Researcher: How can a small protein hold a surface where greasy side chains lie among charged ones, covering the former without stranding the latter away from water? The site is on a NUDIX domain-containing protein from Rhizobium.

The target sequence is: MKAMLEEEHRTAAGASPLARDVRQAGAICYRRNKNGDLRILLVGSRRNGRWGVPKGHLDPGETTAAAALREAFEEAGVEGSVDPDVFGSFSYRKDSTPHRYSVSVHLLEVSRMTTEFPEKAMRKQKWFPPKIAIRDVAQPGLRTLLQRLR

The starting binder is: MSKLELVGYKKKSFVNEKGERLYYYLAYLREKNSDNPEEPAIVISGPATDEEFKKELEEYLKKNQ

Structure prediction before any mutation:
Amino acid sequence: MKAMLEEEHRTAAGASPLARDVRQAGAICYRRNKNGDLRILLVGSRRNGRWGVPKGHLDPGETTAAAALREAFEEAGVEGSVDPDVFGSFSYRKDSTPHRYSVSVHLLEVSRMTTEFPEKAMRKQKWFPPKIAIRDVAQPGLRTLLQRLR
Amino acid sequence: MSKLELVGYKKKSFVNEKGERLYYYLAYLREKNSDNPEEPAIVISGPATDEEFKKELEEYLKKNQ
Repeated sequence: MKAMLEEEHRTAAGASPLARDVRQAGAICYRRNKNGDLRILLVGSRRNGRWGVPKGHLDPGETTAAAALREAFEEAGVEGSVDPDVFGSFSYRKDSTPHRYSVSVHLLEVSRMTTEFPEKAMRKQKWFPPKIAIRDVAQPGLRTLLQRLR
Repeated sequence: MSKLELVGYKKKSFVNEKGERLYYYLAYLREKNSDNPEEPAIVISGPATDEEFKKELEEYLKKNQ
């Protein structure tokens, strides 16, 4: 089934013709060090560098797990094993658009970091202890999800 | 565990900071006899050549069946 990226209907009841609910997927990229301590990889947003997880729109026919893994590679050079089950979700808005972005989040166990990937020059990245990741992520809903990590 | 099968793949590219065009591959896999065939796994290979992609995919399929 082909998703229409354009306006499909302008007559939907109760919807602003300019505002949309936009589906995205993202990944909490994690690993454990030799002591068993959890570490979380965060990326800076392209626009203002605020910390978050790799995320983006689904390609046509993609599951949210597949999109999460793809975005983690494209934005952060991550390769690993993505959990096919959705861990949780959060929503956010951007100041520049009226859209609401809903992000389905998957856990991704990182096995390898690549040195060449599409957005290498566009985004900073850093490994965080969970308490620091929880403190520093920009989106409140993402913070709530990070707090659920054991 | 059931044997995985390739559902499809995409070849994508980007230009690195040296101006070189590099390629990577998104392979979508599913369990061949799964009760839930709508859960495709993804394998990313790259940057790589077509031959390196094929080799990595074959190795991944062996490990998962």

Modeller: The binder lays three strands across a helical surface and nearby loops of the target. All structures and outcomes here are computed, not measured. Each trial mutates the reference, meaning the best binder so far.

Researcher: Take lysine in place of both Tyr24 and Pro47. Tyr24 touches the target's Phe73, Glu74 and Pro118, hydrogen bonding to Glu74; Pro47 touches its Glu116. How does this stack up against the reference?

Modeller: Far behind in predicted binding. No reliable bound arrangement emerges. Losing the aromatic ring plausibly hurts, but either mutation could be responsible.

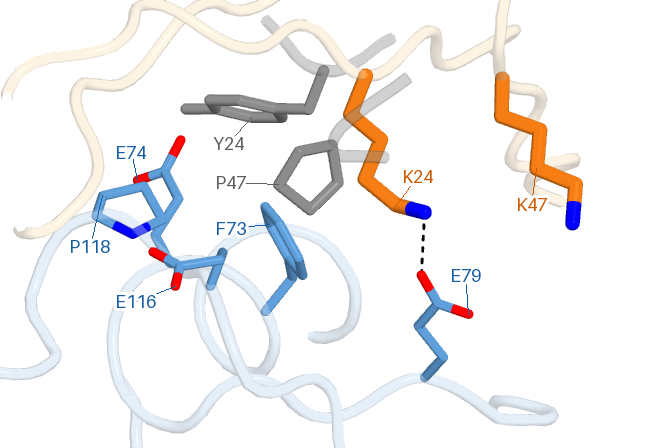
Lysine in place of Tyr24 and Pro47 near the target's Phe73, Glu74, Glu116 and Pro118, with old side chains gray, new ones orange and target residues blue. Dashes in these pictures mark polar contacts in a single prediction; the text follows the consensus of the predictions, so the two can differ.

Researcher: Val43, on the third strand, has no steady target contact. Does isoleucine in its place raise, lower or preserve binding?

Modeller: It raises predicted binding and becomes the reference. Ile43 meets the target's Leu69 and Phe73, probably covering more nonpolar surface, although the binder's Lys10 loses its salt bridge to the target's Asp59.

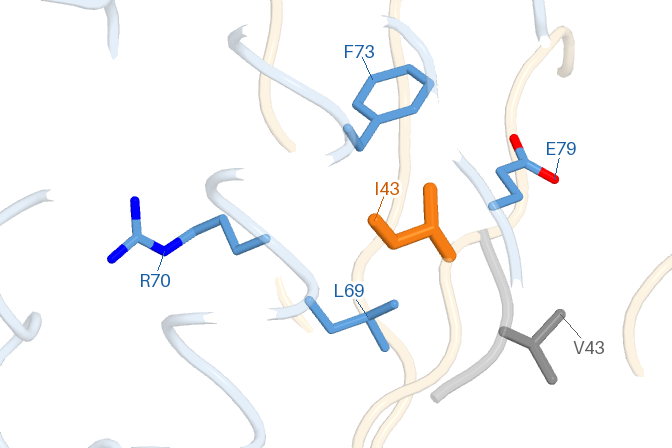
Isoleucine in place of Val43 near the target's Leu69 and Phe73, with the old binder overlaid on the new pose.

Researcher: Describe binding with valine in place of that Ile43, plus glutamate in place of Asp50, a helix residue without target contacts.

Modeller: It is predicted to bind much like the reference, which stays. Glu50 makes no contact, and valine now reaches the target's Leu69 and Phe73 too, so those contacts do not require isoleucine.

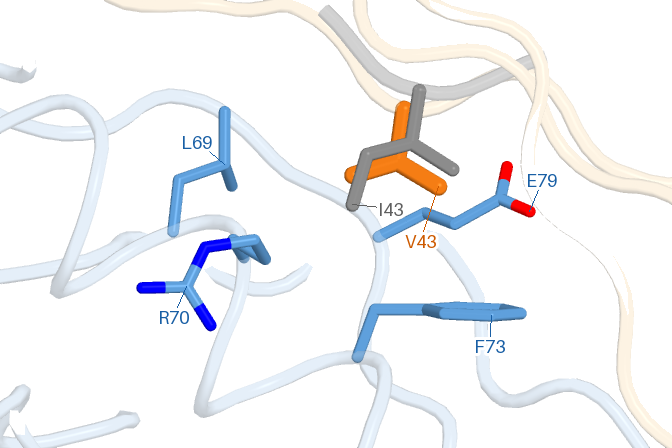
Valine in place of Ile43 near the target's Leu69 and Phe73.

Researcher: Does leucine in place of Phe53, another helix residue without steady target contact, strengthen binding?

Modeller: No, predicted binding weakens. Leucine makes no steady contact either, so the interface offers no explanation; the ring may support the binder's fold.

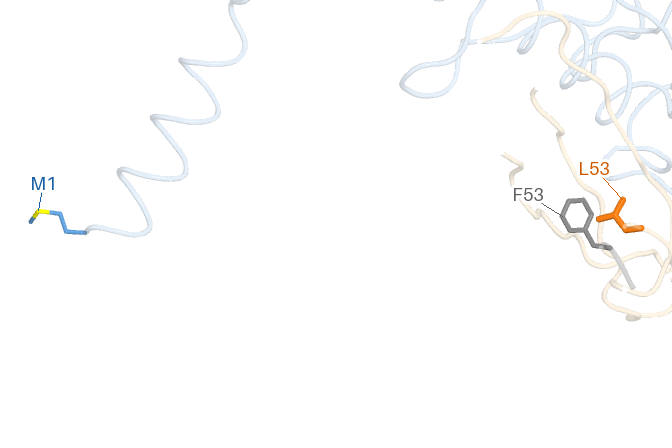
Leucine in place of Phe53, with the target's Met1.

Researcher: Ala41, on the third strand, grazes the target's Ala66 and Leu69; Ala48, in a loop, has no target contact. Could leucine in place of both cost some grip?

Modeller: No, the modelled grip tightens, and this becomes the reference. Neither leucine steadily touches the target, but the binder shifts. Its Ile42 gains contact with the target's Ala66 and Leu69, and its Ile44 with Leu69, while Ile43 loses its hold. Better seating may explain the gain, which cannot be assigned to either leucine.

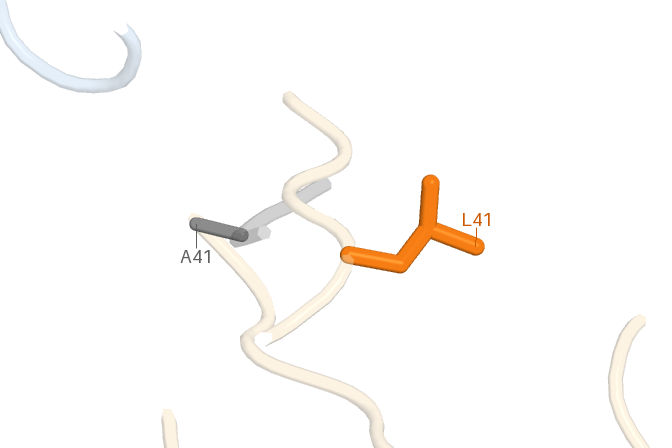
Leucine in place of Ala41, with the old binder overlaid on the new pose.

Researcher: Does isoleucine in place of Val15, with glutamate in place of Asp50, make a stronger partner? Neither original holds the target.

Modeller: No, an equivalent one by prediction, so the reference stays. Neither replacement makes contact. The binder's Leu26 leaves the target's Arg70 and its Gly46 loses a backbone hydrogen bond to the target's Glu79, while its Tyr28 gains the target's Ala66.

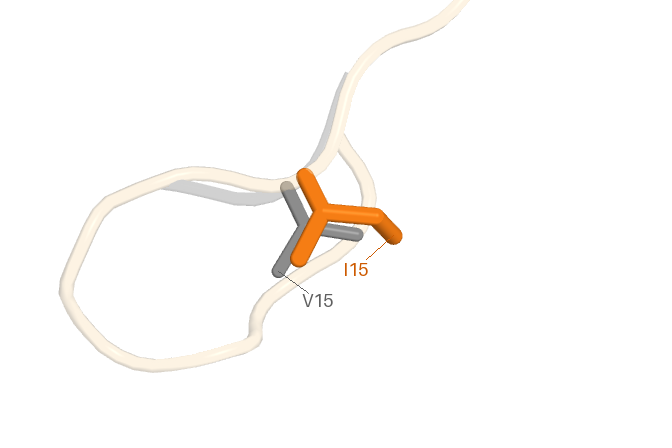
Isoleucine in place of Val15.

Researcher: How does aspartate in place of Glu38, a loop residue without target contacts, compare?

Modeller: Roughly level in the predictions, and it is not kept. The shorter acid also makes no contact. The binder's Glu39 nears the target's like-charged Asp85 without evident cost.

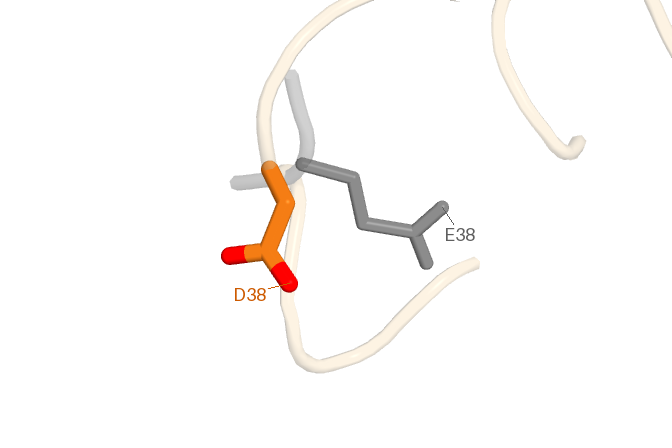
Aspartate in place of Glu38.

Researcher: Lys63, in the helix, has no steady target contact. Indicate what glutamate in its place does to binding.

Modeller: It preserves predicted binding, and the reference stays. Glutamate also stays clear of the target, probably why reversing the charge matters little.

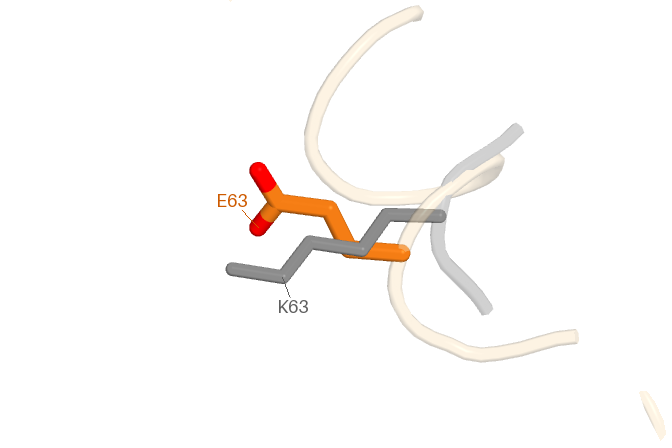
Glutamate in place of Lys63.

Researcher: Ile43 now only brushes the target's Leu69. Describe binding with valine in its place, alone.

Modeller: It is predicted to bind more weakly than the reference. Valine brushes Leu69 too, but the bond from the binder's Gly46 to the target's Glu79 disappears. Isoleucine may help position the strand, though valine was tolerated earlier alongside Glu50, before the leucines arrived.

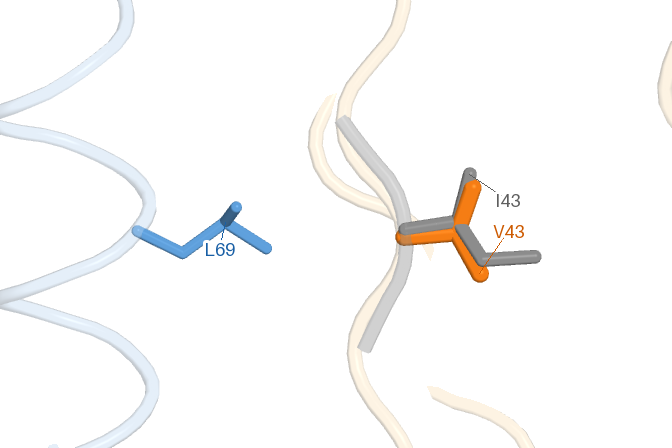
Valine in place of Ile43 near the target's Leu69.

Researcher: Does lysine in place of second-strand Arg30, with glutamate in place of Asp50, strengthen binding? Neither original holds the target.

Modeller: No, computed binding weakens. Neither replacement makes contact, and Gly46 again loses its bond. Glu50 appeared in two level trials, which casts suspicion on Lys30 without isolating it.

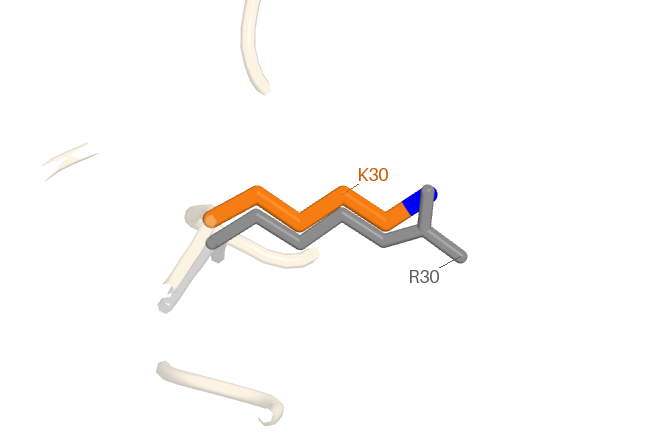
Lysine in place of Arg30.

Researcher: Asn16, on the first strand, lightly touches the target's Glu116. Could isoleucine in its place cost some grip?

Modeller: Yes, the predicted grip loosens greatly. Isoleucine presses against Glu116, and Gly46 loses its bond. A greasy group may crowd the acid without offering it a polar partner, or disturb the binder's nearby turn.

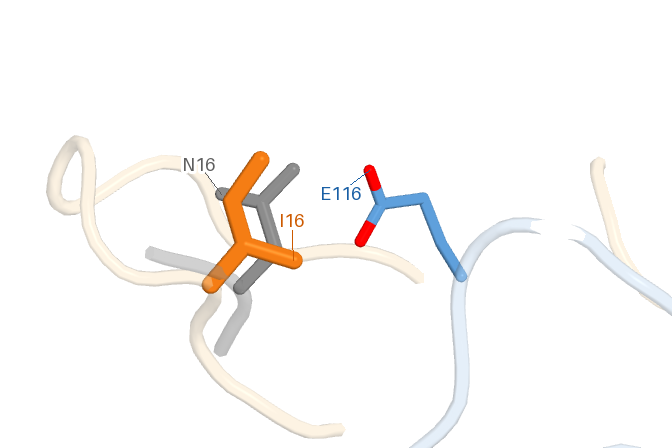
Isoleucine in place of Asn16 near the target's Glu116.

Researcher: Third-strand Ile44 rests against the target's Leu69, Phe73 and Glu79. Does glycine in its place make a stronger partner?

Modeller: No, a weaker one by prediction. Glycine only grazes Glu79, and the binder shifts. Removing the side chain probably uncovers the nonpolar patch and loosens the strand.

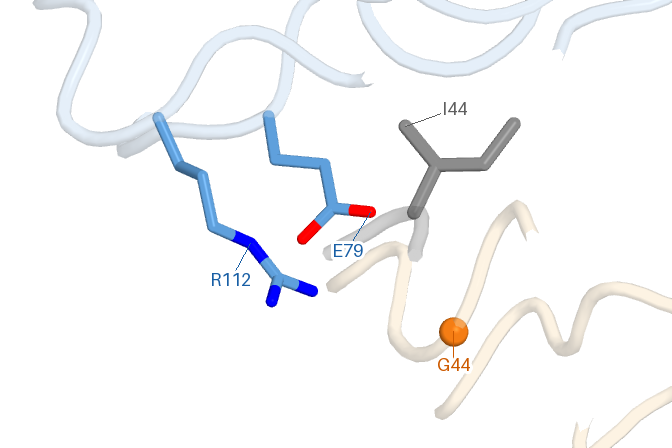
Glycine in place of Ile44 near the target's Glu79 and Arg112, with the old binder overlaid on the new pose.

Researcher: How does tyrosine in place of Gly46, the loop residue whose backbone bonds to the target's Glu79, stack up?

Modeller: Behind the reference in predicted binding. The bond goes, and tyrosine contacts the target's Glu116 while the binder's Pro47 leaves it. Salt bridges and a hydrogen bond gained elsewhere do not compensate. The loop may need glycine's small size or flexibility.

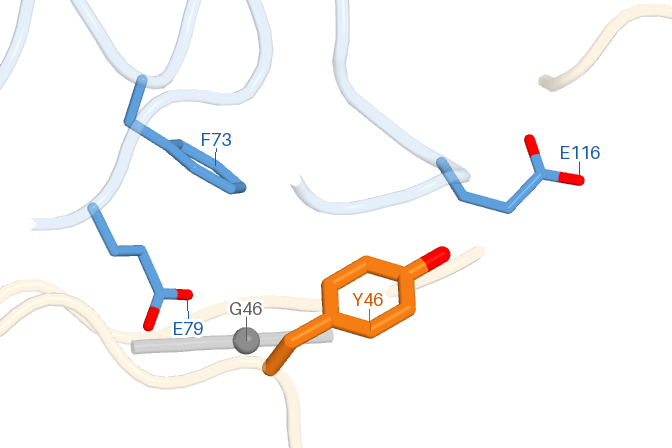
Tyrosine in place of Gly46 near the target's Phe73, Glu79 and Glu116.

Researcher: Indicate the effect of lysine in place of Ile44, which covers the target's Leu69, Phe73 and Glu79.

Modeller: It sharply lowers predicted binding. Lysine finds no steady contact, even with Glu79, and Gly46 loses its bond. Together with glycine's result, this suggests the position needs nonpolar bulk.

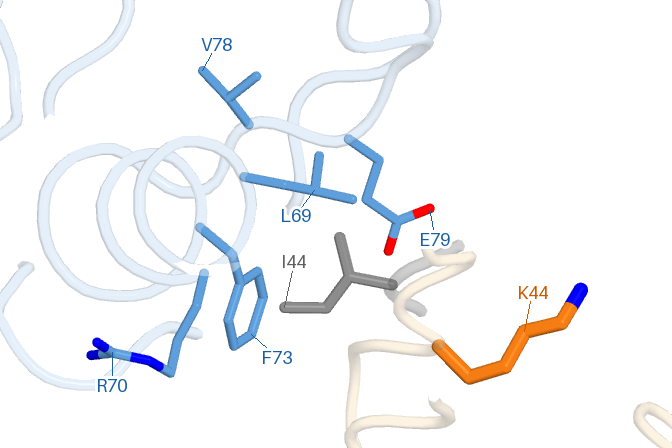
Lysine in place of Ile44 near the target's Leu69, Phe73 and Glu79.

Researcher: Second-strand Leu26 lies against the target's Arg70. Describe binding with phenylalanine in its place.

Modeller: It is expected to bind more weakly. The ring still meets Arg70, and the binder's Lys12 gains a salt bridge to the target's Glu74. Contacts do not explain the loss; leucine may simply fit better.

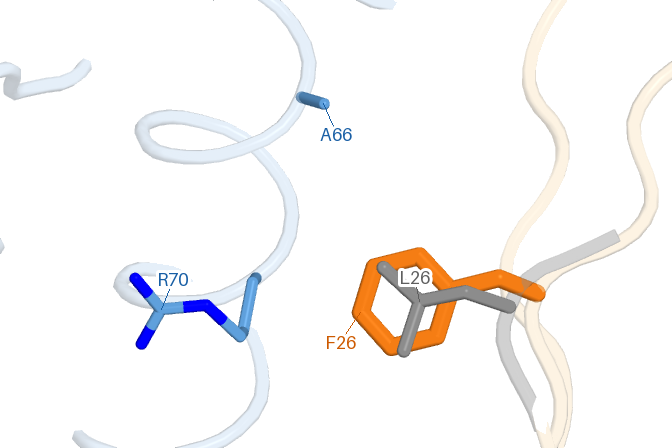
Phenylalanine in place of Leu26 near the target's Ala66 and Arg70.

Researcher: Does lysine in place of Leu22, which leans on the target's Glu116 from the second strand, strengthen binding?

Modeller: No, predicted binding matches the reference, which stays. Lysine only skims Glu116. The binder's Asn16 gains a hydrogen bond to that acid while its Glu20 brings like charge close, so the effects may cancel.

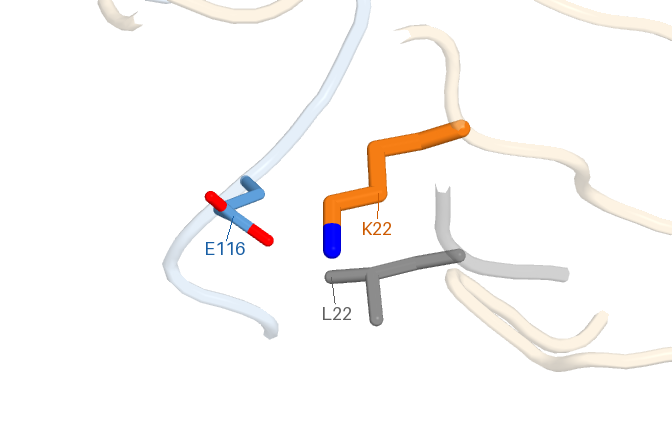
Lysine in place of Leu22 near the target's Glu116.

Researcher: First-strand Lys12 forms a salt bridge with the target's Asp59 and lies along its Arg70. Could isoleucine in its place cost some grip?

Modeller: Yes, the modelled grip loosens greatly. Isoleucine meets the target's Phe73 instead, and the binder shifts, separating its Tyr24 and Pro47 from the target's Pro118 and Glu116, respectively. Lysine's reach and charge probably help align the sheet.

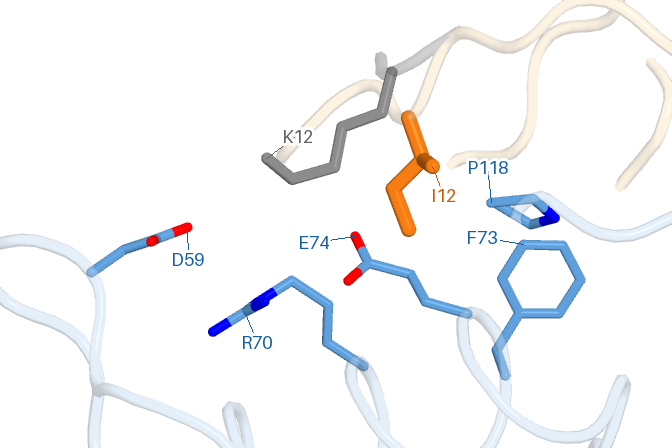
Isoleucine in place of Lys12 near the target's Asp59, Arg70 and Phe73, with the old binder overlaid on the new pose.

Researcher: Which design is best overall?

Modeller: The one with isoleucine in place of Val43 and leucine in place of Ala41 and Ala48. It is predicted to bind better than the start, with a confidently modelled interface.

Its sequence is: MSKLELVGYKKKSFVNEKGERLYYYLAYLREKNSDNPEEPLIIISGPLTDEEFKKELEEYLKKNQ

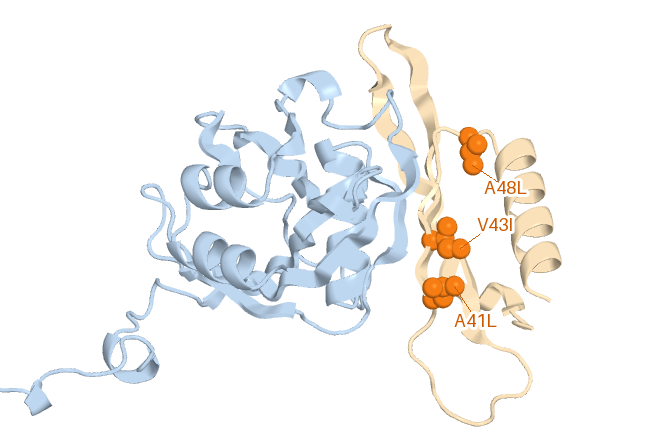
The final complex, target pale blue and binder pale orange, with side chains that differ from the start as orange spheres.

Researcher: What does this target want from a binder?

Modeller: The predictions favor nonpolar bulk over the target's Ala66, Leu69 and Phe73, supplied by the binder's Ile42 and Ile44. The binder's Phe14 and Tyr24 set rings against the target's Pro118, with Tyr24 also bonding to its Glu74, though neither ring is tested alone. Around these, the favored binder residues are a long, positive Lys12 for the target's Asp59, a moderately sized Leu26 against its Arg70, a small Gly46 near its Glu79 and a polar Asn16 beside its Glu116.

Away from direct contact, the predictions favor keeping the binder's Ile43, Phe53 and paired leucines. They argue against removing or charging the side chain at binder position 44, making positions 12 or 16 greasy, and putting rings at 26 or 46.